# Mutating a minibinder against YbaQ

The surface of YbaQ covered by this binder had two parts: a helical face mixing aromatic, aliphatic and charged side chains, and an extended loop at the start of the chain. YbaQ is an HTH-type transcriptional regulator from Sulfurospirillum diekertiae, and the sequence used may be just one domain of it. The 94-residue minibinder met it mainly through its first helix.

Target sequence: MKMMHREPTHPGVFLEEDYFKPLGLTHEEAAKLLGIDISMLEALLQKELRVSQELAMRLERVFKTEWEFWVNAQRAYDVWRQNQINTNTKV

Starting binder: SLTREEILARIRILYFLRELESIFYQLFGNLSEEEVREIVRNVFLKIKEEFGISREEIERYIEEFIRHYEEYGFPSDEELNEMADEIVRYIFSR

A model of the two together, with the target as the first chain:
């Protein structure tokens, strides 16, 4: 059985690479569509903001991808990050 | 460049492949070979249903994924994008 070792793709990276760039959306346009501050959007894209359920529901409304997807992607990142912390703190 | 319809299909295919990634990370990689095969199959069958892909063709994608997984582990982000691009090309060329 093979273990997952690489950093899972953060939902902010999905958003930039799979949605914004192919659809031709600037960060300003995307923030306006989502109804959030551009600084909040940029923090998400830099992996500095967790996707809350509220943000996930805004993403679903705008981009039609189910809100559970965004929460689950964030959880996968959180699980990986916690595993990295646990591994680094062990003797 | 991709049409709008191709972009939307690509987003949806990556949605399913990212769900696969999320499942594997949440389970901490403690899956038997049979469990991996079942999970992969179940996700690809959703792609088949949504895009009307033949059973023969989706089985080919499943086996390619599993062969890659067994040899190299879970696909990298670049490899998932390549898989999505391949499936989009198939859907829109048939």
């Amino acid at each position: 059985m093979k273990m997952m070792h690489r950093e899972p793709t953060h939902p902010g990276v999905f958003l930039e690479e799979d949605y914004f760039k192919p659809l031709g959306l600037t960060h300003e346009e995307a923030a306006k569509l989502l109804g959030i501050d551009i600084s909040m959007l940029e923090a998400l894209l830099q992996k500095e903001l967790r996707v809350s359920q509220e943000l996930a529901m805004r993403l679903e409304r705008v981009f039609k991808t189910e809100w559970e997807f965004w929460v689950n992607a964030q959880r996968a990142y959180d699980v990986w990050r916690q595993n990295q912390i646990n591994t680094n703190t062990k003797v | 460049s991709l049409t709008r319809e191709e972009i939307l299909a690509r987003i949806r295919i990556l949605y399913f492949l990212r769900e696969l990634e999320s499942i594997f990370y949440q389970l901490f990689g403690n899956l038997s070979e049979e469990e991996v095969r079942e999970i992969v199959r179940n996700v690809f069958l959703k792609i088949k249903e949504e895009f009307g892909i033949s059973r023969e063709e989706i089985e080919r994608y499943i086996e390619e994924f599993i062969r890659h997984y067994e040899e190299y582990g879970f696909p990298s982000d670049e490899e998932l994008n390549e898989m999505a691009d391949e499936i989009v090309r198939y859907i829109f060329s048939r």

All structures and outcomes here were computed by a prediction model, not measured, and real binding may differ. Each design carried one mutation in the binder and was compared with the parent, meaning the best design up to that point.

1. Mutating tyrosine 25 to lysine was predicted to destabilize the complex severely. In the first helix, the tyrosine had packed against the target's Met4, Pro8, Ala76 and Trp80 and hydrogen-bonded to the backbone of Arg6. With lysine, the model could not place the binder reliably. A flexible, charged chain was probably a poor substitute for a ring in this largely nonpolar site.

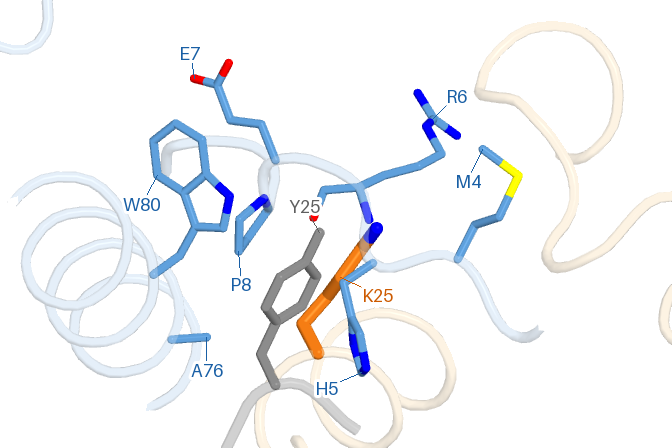
Tyrosine 25 to lysine near the target's Met4, Pro8 and Trp80, with the old side chain gray, the new one orange and target residues blue. The close-ups each come from a single predicted structure, whose polar contacts are dashed; the text follows the consensus of the predictions, so the two can differ.

2. Changing glycine 29 to tyrosine left the ranking about the same. This loop position had made no consistent contact with the target. The new ring lay against the target's Met4, and the binder's Tyr69 picked up Met3, but the extra packing brought no evident benefit, perhaps because chain ends tend to be mobile.

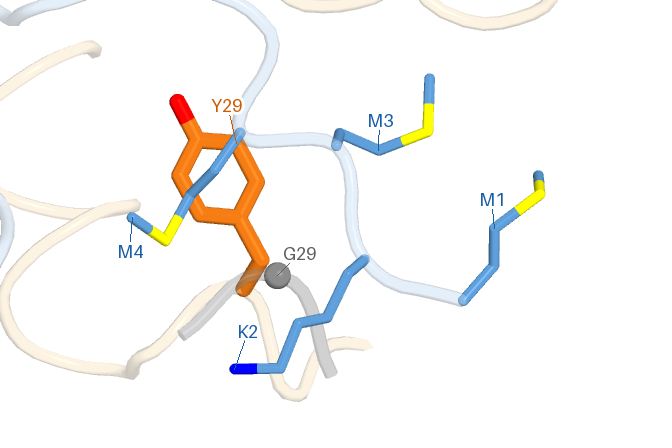
Glycine 29 to tyrosine, with the target's Met1 through Met4.

3. Leucine 31 to lysine, in the same loop, was expected to have little effect on affinity. The leucine had only grazed the target's Met1. Lysine packed against it and formed a backbone-to-backbone hydrogen bond, and the binder's Leu27 also reached Met1. Again, added contact with the tip of the target did not displace the parent.

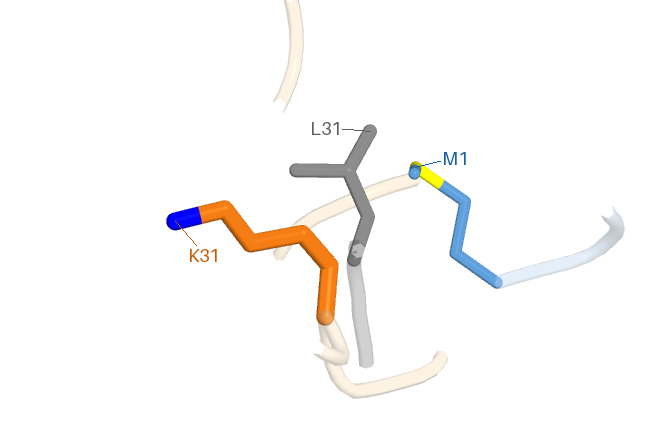
Leucine 31 to lysine beside the target's Met1.

4. The design with isoleucine 7 changed to phenylalanine ranked worse. Near the start of the first helix, isoleucine had rested on the target's Pro22 and Leu23, whereas phenylalanine kept only Leu23. Both side chains are hydrophobic, so the likely problem was the fit of a large, flat ring on this patch.

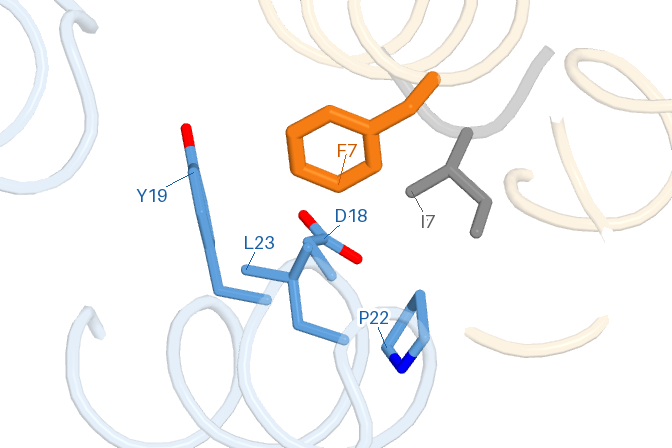
Isoleucine 7 to phenylalanine, with the target's Asp18, Tyr19, Pro22 and Leu23.

5. Replacing glutamate 71 with glutamine was predicted to stabilize the complex, and this design became the parent. The glutamate, in the third helix, had brushed the target's Lys2, while glutamine had no lasting contact at all. The contacts did not explain the gain, though removing a charge from this acid-rich stretch may have helped the binder itself.

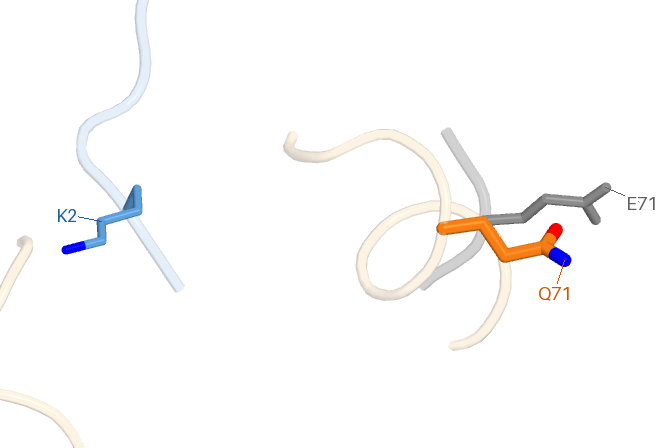
Glutamate 71 to glutamine near the target's Lys2.

6. Phenylalanine 28 to asparagine was expected to reduce affinity. In the parent, this ring just beyond the first helix had only light contact with the target's Met3 and Met4. Asparagine formed a hydrogen bond to the target's Asn83 instead, which apparently did not make up for losing a large nonpolar side chain.

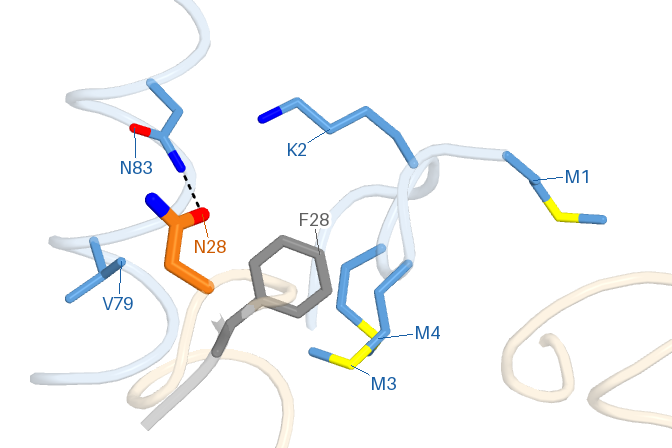
Phenylalanine 28 to asparagine, with the target's Met3, Met4, Val79 and Asn83.

7. Mutating phenylalanine 28 to isoleucine also ranked worse. Isoleucine gave up the light touches on the target's Met3 and Met4 and found no steady replacement. Together with the asparagine result, this suggested that hydrophobicity alone was insufficient and that the ring's size or shape mattered.

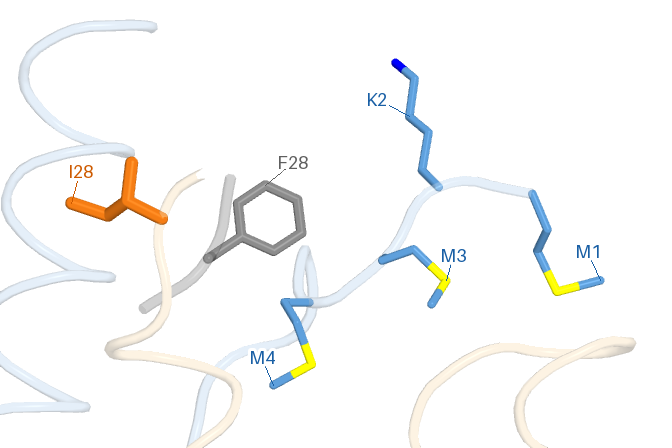
Phenylalanine 28 to isoleucine, with the target's Met1 through Met4.

8. Leucine 14 to isoleucine was predicted to destabilize the complex greatly. Leucine had only skimmed the target's Asp18, and isoleucine packed against it, while the binder's Tyr15 lost its packing on the target's Glu66. These shifts seemed small for such a penalty. Isoleucine branches right next to the backbone, which may have crowded its neighbors or disturbed the first helix.

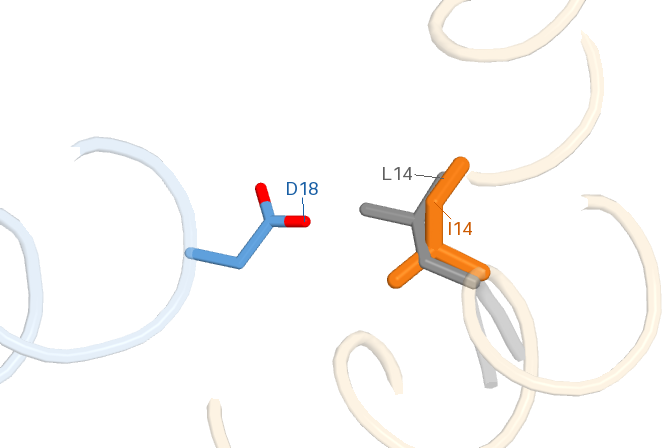
Leucine 14 to isoleucine beside the target's Asp18.

9. With glutamate 19 changed to leucine, the design ranked worse. The glutamate, midway along the first helix, had lightly touched the target's Phe69 and Asn72. Leucine kept only the faint contact with Phe69, and the binder's Tyr15 again came away from the target's Glu66. A nearby aromatic ring was evidently no guarantee that a hydrophobic replacement would pack well.

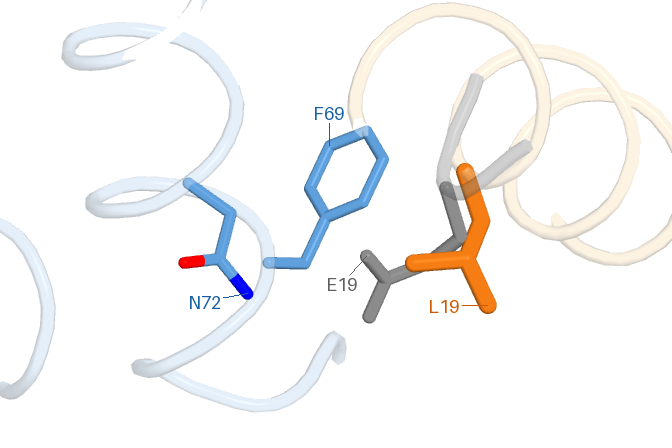
Glutamate 19 to leucine, with the target's Phe69 and Asn72.

10. Tyrosine 15 to lysine was expected to enhance affinity, and it was carried forward in the new parent. The tyrosine had packed on the target's Thr65, Glu66 and Phe69. Lysine still packed on Thr65 and Phe69 but formed a salt bridge with Glu66. Its two-part chemistry probably suited the site, with a hydrocarbon stem for packing and a positive tip for the acid.

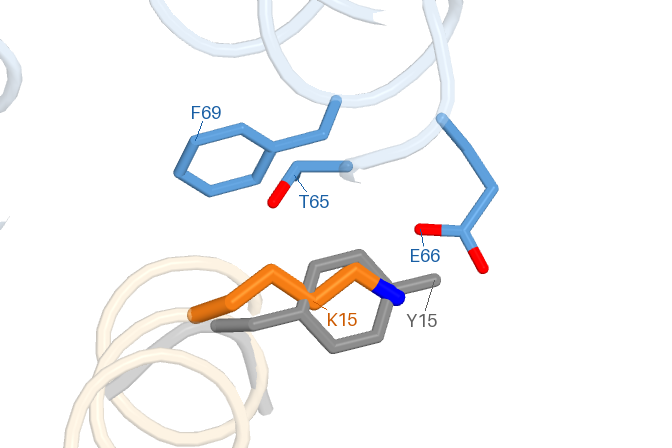
Tyrosine 15 to lysine, with the target's Thr65, Glu66 and Phe69.

11. Shortening glutamate 19 to aspartate made no appreciable difference to the ranking. In this parent the glutamate packed on the target's Phe69, which aspartate scarcely reached. Elsewhere, the binder's Ile11 gained packing on the target's Asp18, as did its Ser22 on Asn72. Close contact from position 19 seemed dispensable, or was offset by these gains.

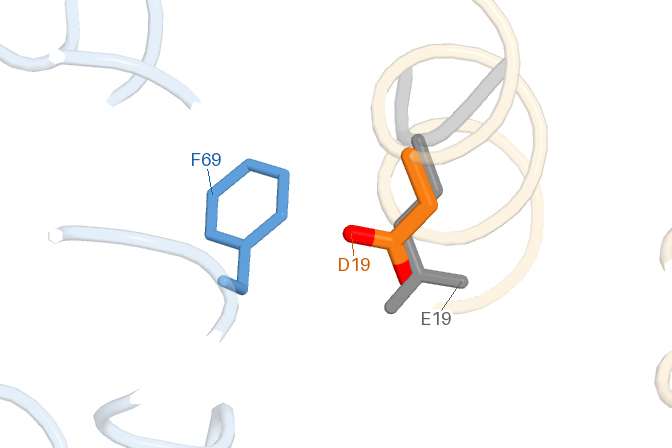
Glutamate 19 to aspartate beside the target's Phe69.

12. Changing phenylalanine 24 to tyrosine was predicted to leave the stability of the complex about the same. Late in the first helix, phenylalanine had packed on the target's Met4, while tyrosine held no regular contact. That interaction with the target's tail appeared to contribute little.

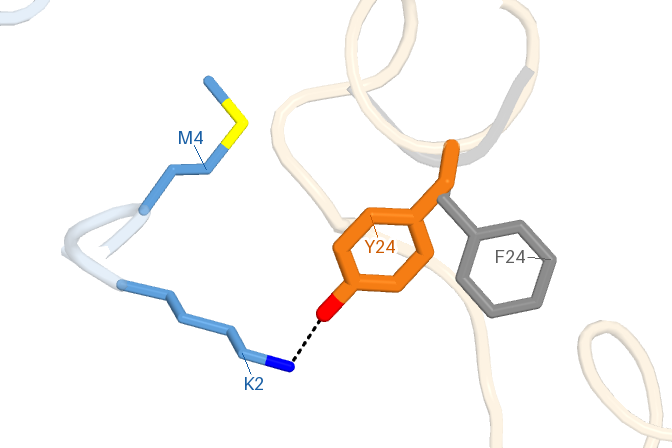
Phenylalanine 24 to tyrosine, with the target's Lys2 and Met4.

13. Tyrosine 69 to phenylalanine, in the binder's third helix, ranked level with the parent. Either ring packed on the target's Met1, and the binder's Phe28 gained contact with the target's Met4. The hydroxyl seemed to have no important role here.

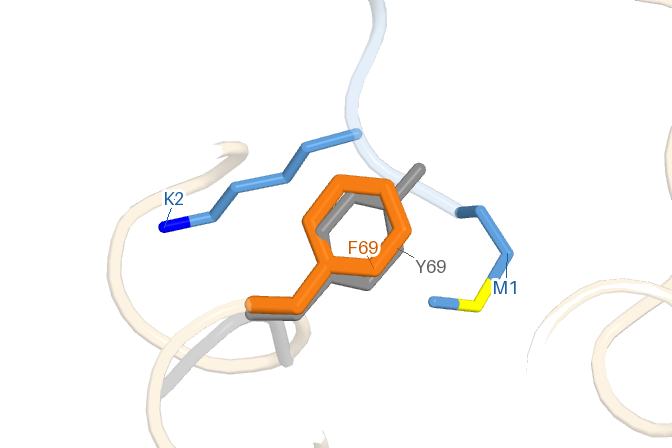
Tyrosine 69 to phenylalanine, with the target's Met1 and Lys2.

14. Trimming isoleucine 7 to valine was not expected to change affinity much. Valine preserved the packing on the target's Pro22 and Leu23. Since phenylalanine had lost Pro22 and ranked worse, this patch seemed to prefer a compact aliphatic side chain, without needing isoleucine's extra carbon.

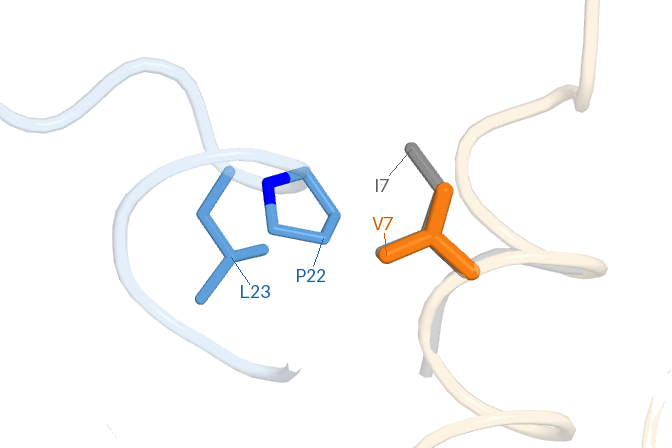
Isoleucine 7 to valine, with the target's Pro22 and Leu23.

15. Leucine 14 to alanine ranked about the same as the parent. Alanine packed on the target's Phe14, in place of leucine's glancing contact with Asp18. The salt bridge to the target's Asp18 passed from the binder's Arg18 to its Arg10, and Arg18 lay close to the target's like-charged Arg6. The binder's Ile11 also traded the target's Leu23 for Asp18. Tolerance of alanine suggested that bulk was unnecessary and that isoleucine's trouble had been its shape.

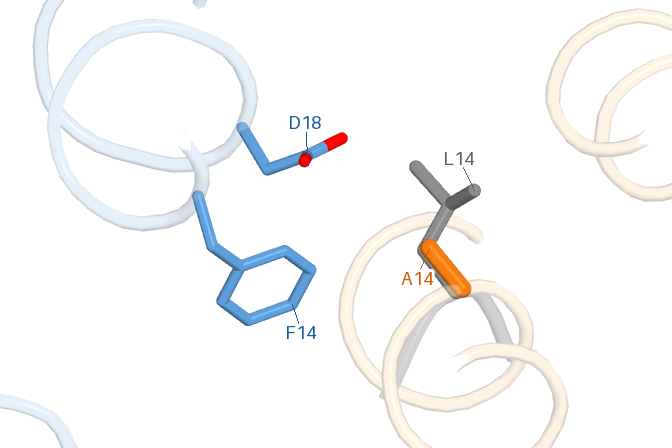
Leucine 14 to alanine, with the target's Phe14 and Asp18.

16. Mutating tyrosine 25 to phenylalanine was predicted to stabilize the complex, making this design the parent. Without the hydroxyl, the hydrogen bond to the target's Arg6 backbone disappeared. The ring kept Pro8 but exchanged Met4, Ala76 and Trp80 for packing along Arg6 and Glu7. Considering the lysine result too, the ring was probably the valuable part, and it may have settled better against the target's loop without a polar tip.

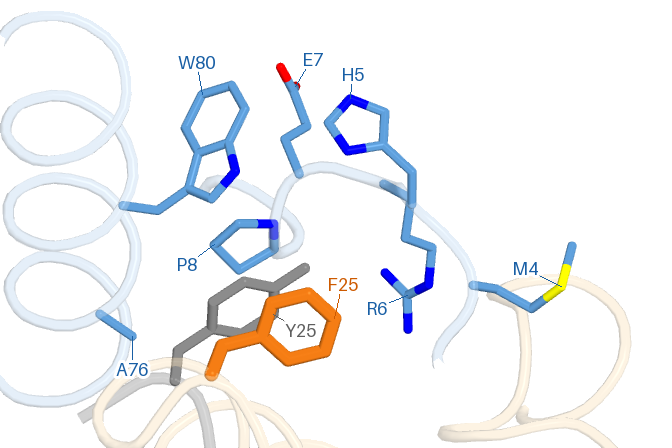
Tyrosine 25 to phenylalanine, with the target's Met4 through Pro8, Ala76 and Trp80.

17. Arginine 18 to asparagine was expected to reduce affinity sharply. From the middle of the first helix, arginine had packed on the target's Phe14 and Phe69 and formed a salt bridge with Asp18. The mutant yielded no trustworthy binding arrangement. Short, neutral asparagine presumably supplied neither the reach nor the charge, although this mutation could not separate the two.

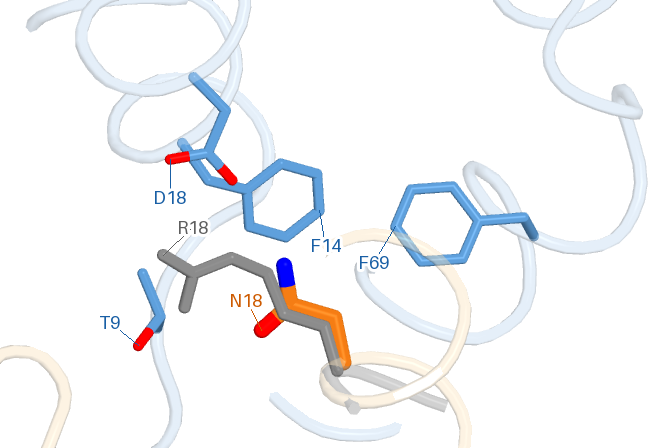
Arginine 18 to asparagine, laid onto the parent's pose, with the target's Thr9, Phe14, Asp18 and Phe69.

18. Swapping glutamate 21 for glutamine left the ranking essentially unchanged. This first-helix glutamate had formed a salt bridge with the target's Arg6, packed on Pro8 and hydrogen-bonded to Thr9. Glutamine kept Pro8 and hydrogen-bonded to Arg6, but let go of Thr9. The binder's Asp77 took up packing and hydrogen bonding with Thr9, and its Ser22 gained the target's Asn72, which may have compensated.

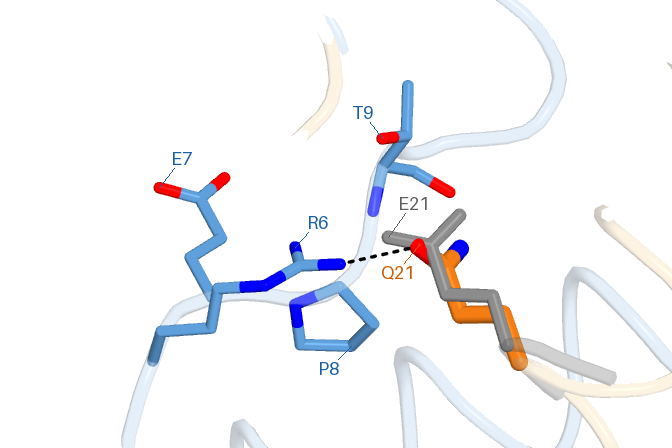
Glutamate 21 to glutamine, with the target's Arg6 through Thr9.

19. Glutamate 19 to methionine was predicted to have little effect on the stability of the complex. Methionine packed on the target's Phe69, as glutamate had. The binder's Phe74 gained the target's Met4, while its Arg12 lost a salt bridge to Glu66. A negative charge therefore seemed optional at position 19, and leucine's poorer result may have reflected its branched shape or its different parent.

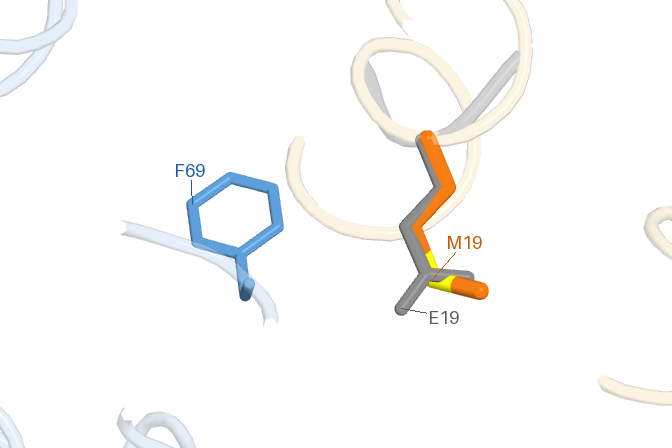
Glutamate 19 to methionine beside the target's Phe69.

The best design overall was number 16, which combined glutamate 71 to glutamine, tyrosine 15 to lysine and tyrosine 25 to phenylalanine. It ranked far better than the starting binder, and its interface was predicted with confidence.

Final binder: SLTREEILARIRILKFLRELESIFFQLFGNLSEEEVREIVRNVFLKIKEEFGISREEIERYIEEFIRHYEQYGFPSDEELNEMADEIVRYIFSR

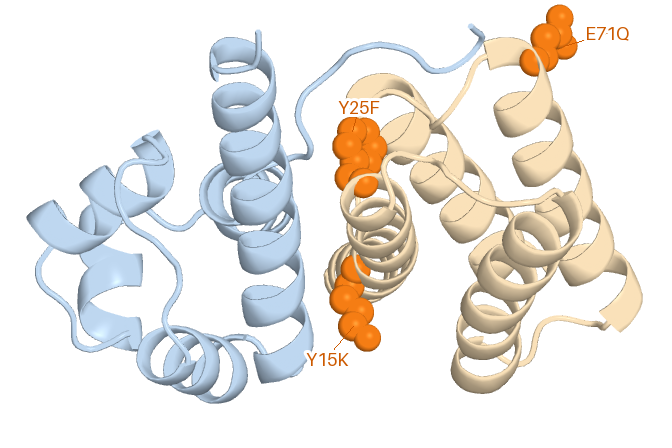
The final complex, with the target pale blue, the binder pale orange and side chains that differ from the start shown as orange spheres.

Against this target, the predictions favored a helix that combined packing with well-placed positive charges. They called for arginine at binder position 18, lying on the target's Phe14 and Phe69 and reaching Asp18, and preferred lysine to tyrosine at 15, beside the target's Glu66. Position 25 wanted an aromatic ring against the target's Pro8, preferably phenylalanine. At 28, phenylalanine outranked both alternatives and finally rested on the target's Val79 and Asn83.

The model also favored a compact aliphatic residue at binder position 7, over the target's Pro22 and Leu23, and accepted glutamate or glutamine at 21, facing Arg6. Glutamine was preferred at 71 despite having no steady target contact. The binder's Ile11, Arg12, Gln26 and Pro75 supported the final interface but were never varied.

The choices to avoid, by these predictions, were lysine at binder position 25, asparagine at 18 and isoleucine at 14, and to a lesser degree phenylalanine at 7, leucine at 19, and asparagine or isoleucine at 28. Extra contacts with the target's first few residues brought no predicted advantage.